User: A glycine, with no side chain to cover its backbone, lies in a strand at the centre of this site on eukaryotic translation initiation factor 2 subunit beta from flowering plants (Mesangiospermae).

Target: MTTPQVFRQGTKVVVFANFMEVCLEMHRQPEHVMTFLLAELRTIGSLDKQQRLVVKGRFATINFKVIFQRYMSEYFTCNVCNGTDTILSMEETQLRCEQCGSERFVAAI

Starting minibinder: QFGFSERVIRLIKRRLRRDIRNGDIIAANRFFNRINEQYALDEDVLEELFDFVDEVEEEEEEEEEEEE

Backbone model:
């Protein structure tokens, strides 16, 4: 799993430089991952023109890693077989595992 | 075009103030990011809006201290 690459830009923001790469590896919508991450950090943020996630505040790589692990546990990893071949249905707020066929409801953000 | 950008920034600030004062950071981010996707805000505008949020949060902290 790709480690978040985070650096400071100026004094008030950090940039999650490989945010889009991480989302693509999970096959998850960047907006969903971003909304969860920003809510966990309790701050605002947005994608810049280079598709990097710019976040208000001062955070270290470990902060993003911890929150990202929570995201994967809730919206990515099957809780029955621990498989990662999963599909998230935004309209039904369900996670379906393609490995074992289990389904579960997940929290709407 | 100049007037359009300022109206959009003013709208964003009004919505951010409301959502932050209500403690609804999710709503704030959803609106902010939908506008950024539509208008592709410059980095300078993003920094201005981040500074504005800091100001609103400082106002909220001061008001909470006064309610003791």

How do they meet?

Model: The binder's second helix lies along that strand, hydrogen bonding to target Gly45 and its neighbours. Its third helix sets Phe50 against target Val13, Ile44 and Val54, and pairs acidic residues with target lysines. All structures and binding outcomes here are computed, not measured. Each design is compared with the reference, the best so far.

User: What does I25A/N33V/E37R do in the second helix?

Model: This design is predicted to bind far more weakly. Originally, binder Ile25 rests on target Thr43, Asn33 hydrogen bonds to target Gly45 and Ser46, and Glu37 lies near target Glu31. The altered binder cannot be placed reliably, so no single change can be blamed.

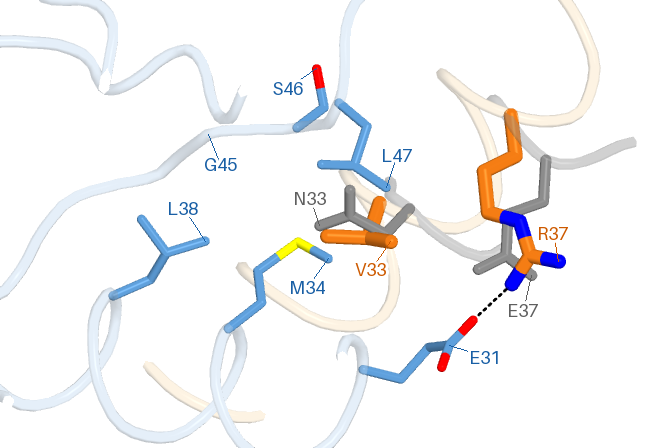
N33V and E37R near target Glu31, Met34 and Ser46, with old side chains gray, new ones orange and target residues blue. Throughout, dashed lines are the polar contacts of just the one model drawn; the text follows the consensus of the predictions, so the two can differ.

User: And A40D, in the binder's loop?

Model: Predicted binding stays about level. Aspartate lies against target Lys49, which alanine only grazed, but the opposite charges bring no evident benefit.

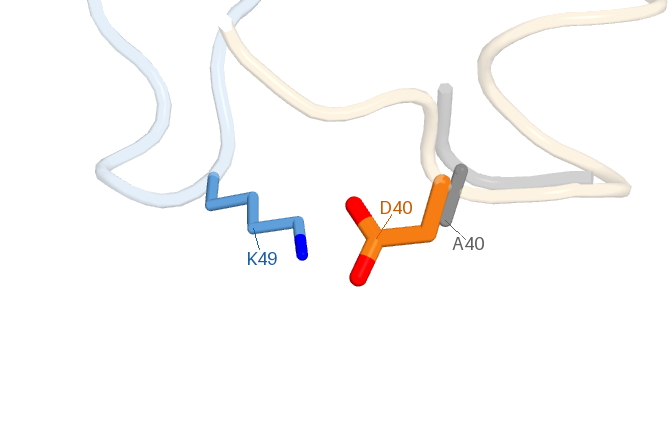
A40D beside target Lys49.

User: What about L46I in the third helix?

Model: The modelled interface improves, making this the reference. Leucine brushed target Ser46, while isoleucine has no lasting contact. Binder Phe50 now reaches target Val55, and binder Glu37 no longer sits close to target Glu31, so the benefit may be indirect.

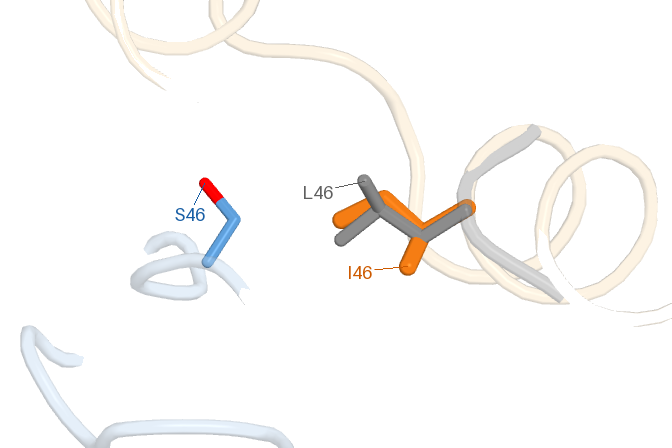
L46I beside target Ser46.

User: How does L16E/N33H/L41V fare?

Model: The modelled interaction gets much weaker. Binder His33 touches target Glu31 and Met34 without asparagine's hydrogen bonds, while loop position 41 still skims target Lys49. Position 16, in the first helix, is off the interface, though a charge there might disturb the fold. These effects cannot be separated.

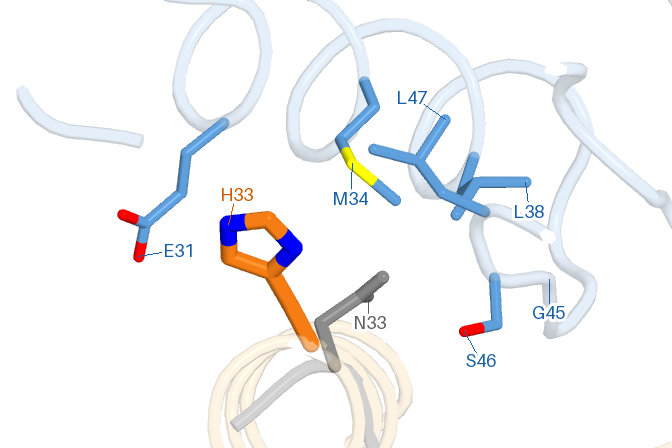
N33H among target Glu31, Met34, Gly45 and Ser46.

User: What happens with E47M?

Model: The binder is predicted to bind more tightly, and the change is kept. Glutamate had no stable partner at this third-helix position, whereas methionine reaches target Val13, plausibly extending the hydrophobic patch around binder Phe50.

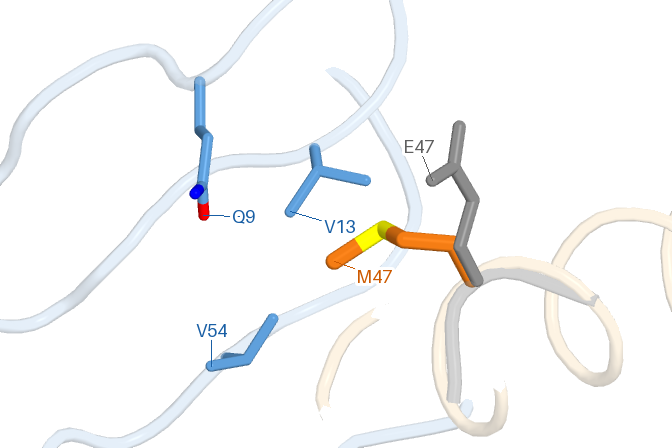
E47M with target Gln9, Val13 and Val54.

User: And N33D?

Model: N33D is expected to hurt. Aspartate still touches target Met34 but loses the hydrogen bonds to target Gly45 and Ser46. It also brings a negative charge near target Glu31, a likely source of repulsion.

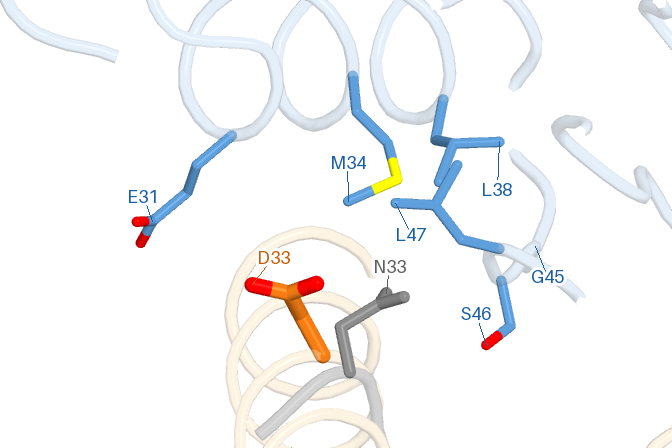
N33D near target Glu31, Met34, Gly45 and Ser46.

User: What comes of A40G/D54R/E60I?

Model: The modelled interaction gets stronger, and all three changes join the reference. In the third helix, Asp54 formed a salt bridge with target Lys56. Arginine instead lies along target Lys12 and Lys56 and hydrogen bonds to the Lys12 backbone. That may outweigh the like charges and the lost bridge between binder Asp51 and target Lys12. Binder positions 40 and 60 make little or no contact before or after, but arginine's contribution is not isolated.

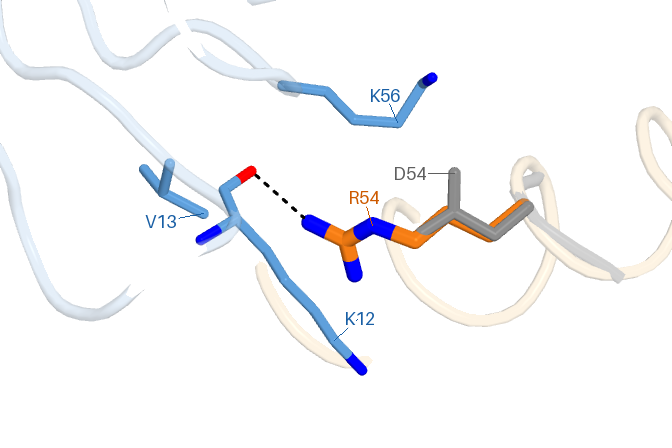
D54R with target Lys12, Val13 and Lys56.

User: Does E61A matter?

Model: The modelled interface is essentially unchanged, and the reference stands. Neither glutamate nor alanine engages the target from this far along the third helix.

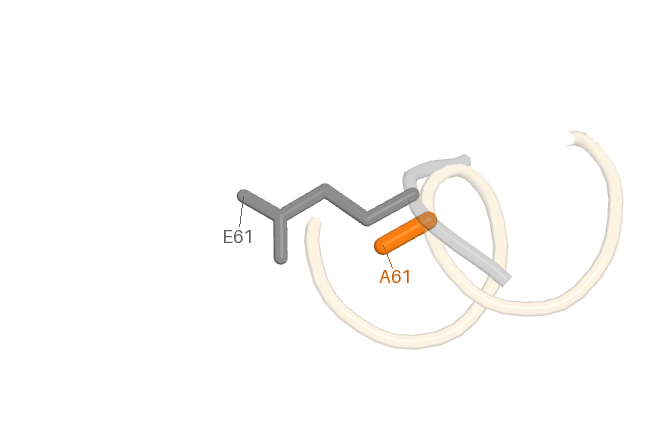
E61A, with no target residue near enough to draw.

User: What about N29T in the second helix?

Model: The modelled interface deteriorates sharply. Binder Asn29 hydrogen bonds to the backbone of both target Thr43 and Gly45. Threonine keeps the Thr43 bond and contact with target Leu38, but loses Gly45 and the packing against target Ile44. It is probably too short to span the strand as the amide does.

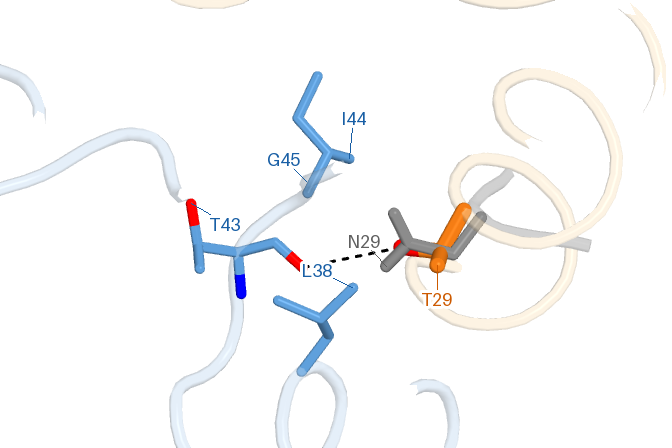
N29T with target Leu38, Thr43, Ile44 and Gly45.

User: And N36W, further along that helix?

Model: It is predicted to bind much more weakly. Asparagine hydrogen bonds to target Ser46 and the Leu47 backbone. Tryptophan keeps the backbone bond and leans on target Leu47 and Gln51, but drops the Ser46 bond. Binder Phe32 also slips from target Gly45 and Ser46 to Ile44, suggesting a disturbed fit along the strand.

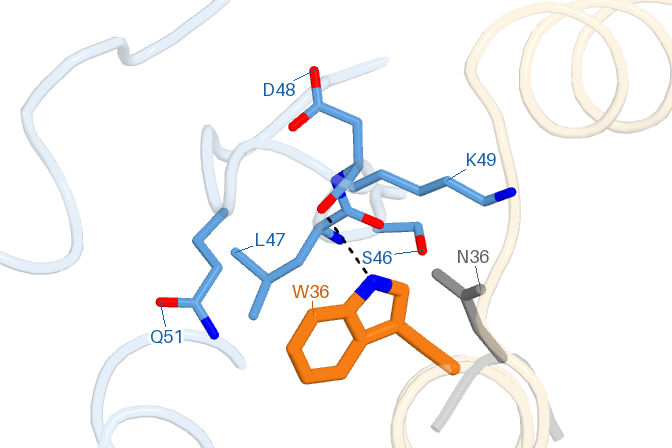
N36W near target Ser46, Leu47 and Gln51.

User: What does E37R do alone?

Model: It makes little difference to predicted binding and is not kept. Arginine forms a salt bridge with target Glu31 where glutamate had no persistent contact. Perhaps competition from water leaves that pair worth little.

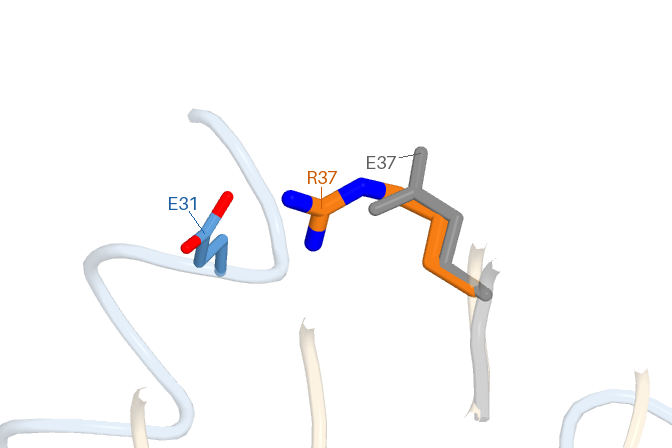
E37R beside target Glu31.

User: How about N36L/L49R/E57D?

Model: These changes are expected to hurt badly. Binder Leu36 cannot make asparagine's side-chain hydrogen bonds and only brushes target Ser46. In the third helix, Arg49 loses leucine's faint touch on target Ile44, and the shorter Asp57 loses the salt bridge to target Lys56. The whole binder shifts, and each change's share is unclear.

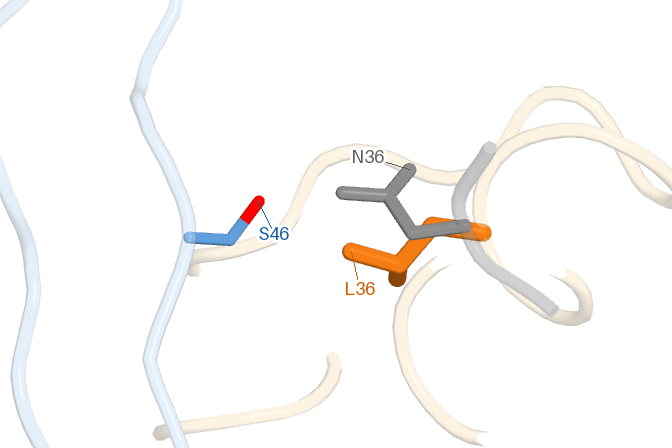
N36L near target Ser46, with the old binder overlaid on the new pose.

User: And E57Q?

Model: With E57Q, the modelled interaction gets weaker. The salt bridge to target Lys56 becomes a hydrogen bond, and binder Arg54 loses its bond to the target Lys12 backbone. Since glutamine has about the same reach as glutamate, the charge seems to matter.

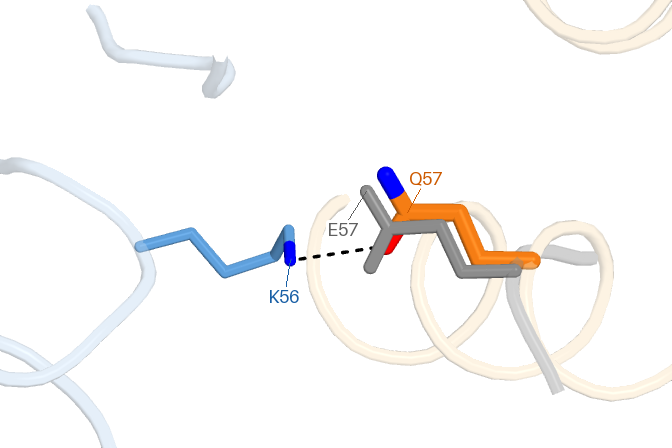
E57Q beside target Lys56.

User: What is the result of F4L/N33A/E37R?

Model: Predicted binding is about the same, so the reference stays. Binder Ala33 gives up the hydrogen bonds to target Gly45 and Ser46, Arg37 again pairs with target Glu31, and position 4 in the first helix remains off the interface. The bridge from binder Asp42 to target Lys49 also disappears. Asn33's bonds therefore look dispensable, unless the accompanying changes compensate.

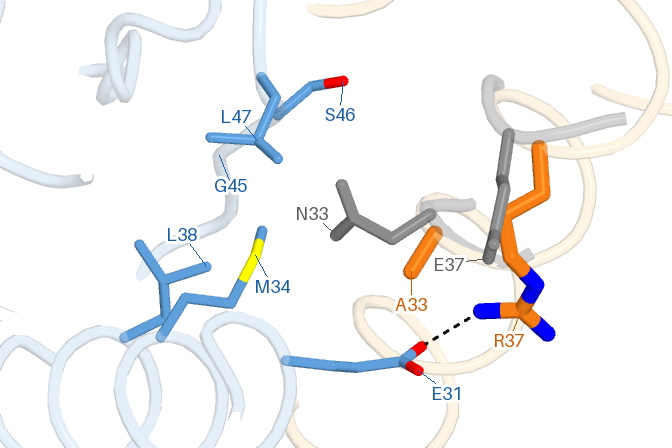
N33A and E37R near target Glu31, Gly45 and Ser46.

User: What about R30Y/L41Q/D42S?

Model: The modelled interface deteriorates. In the second helix, Arg30 hydrogen bonded to the backbone of target Ile109, whereas tyrosine merely skims target Glu31. In the loop, Gln41 loses a light contact with target Lys49, and Ser42 loses the salt bridge to it. The previous design tolerates losing that bridge, which points tentatively to R30Y.

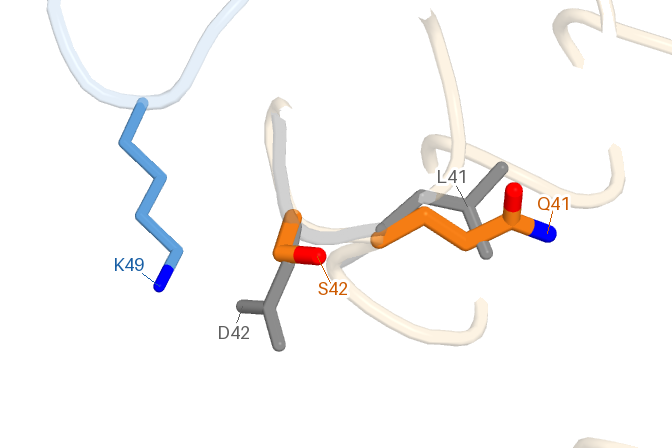
L41Q and D42S beside target Lys49.

User: How does I25L/F32Y/N33K fare?

Model: This binder is predicted to bind far more weakly. In the reference, Ile25 sits against target Ala39 and Thr43, while Phe32 and Asn33 meet target Gly45 and Ser46. Larger side chains might crowd the strand, but no trustworthy placement emerges, so contacts cannot explain the result.

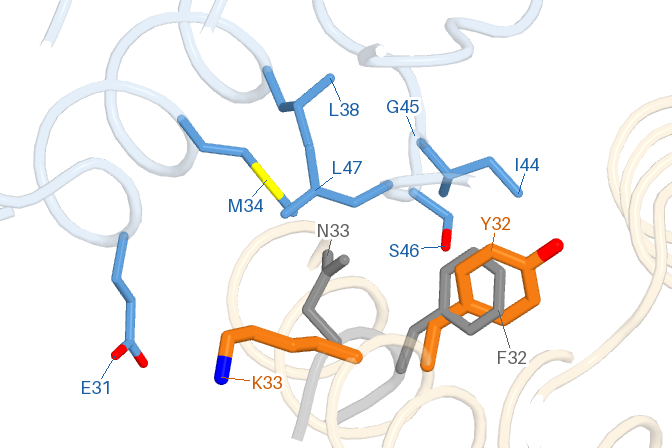
N33K and F32Y near target Glu31, Ile44, Gly45 and Ser46.

User: Which design comes out best overall?

Model: The one carrying A40G/L46I/E47M/D54R/E60I. It is predicted to bind far more tightly than the start, with a confidently modelled interface.

Final sequence: QFGFSERVIRLIKRRLRRDIRNGDIIAANRFFNRINEQYGLDEDVIMELFDFVREVEEEIEEEEEEEE

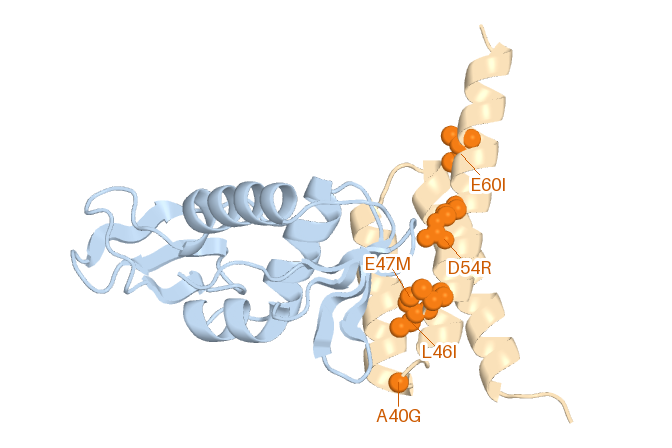
The final complex, with the target pale blue, the binder pale orange and side chains that differ from the start as orange spheres.

User: What does this target want from a binder?

Model: The predictions favor compact amides along the target's Thr43 to Leu47 stretch, especially binder Asn29 and Asn36, where threonine and tryptophan respectively are costly. Binder position 33 accepts asparagine and, in one combination, alanine. Aspartate is disfavored there, while valine, histidine and lysine are suspect only from combined changes. Binder Ile25, Arg30 and Phe32 seem worth keeping on similarly mixed evidence.

On the third helix, the predictions favor Ile46 and hydrophobic cover for target Val13 from Met47, beside Phe50, which is never varied. Target Lys56 appears to want a long acidic partner, binder Glu57, while binder Arg54 fits beside target Lys12 as part of a favorable combination. Extra charge pairing from binder positions 37 and 40 offers little predicted gain.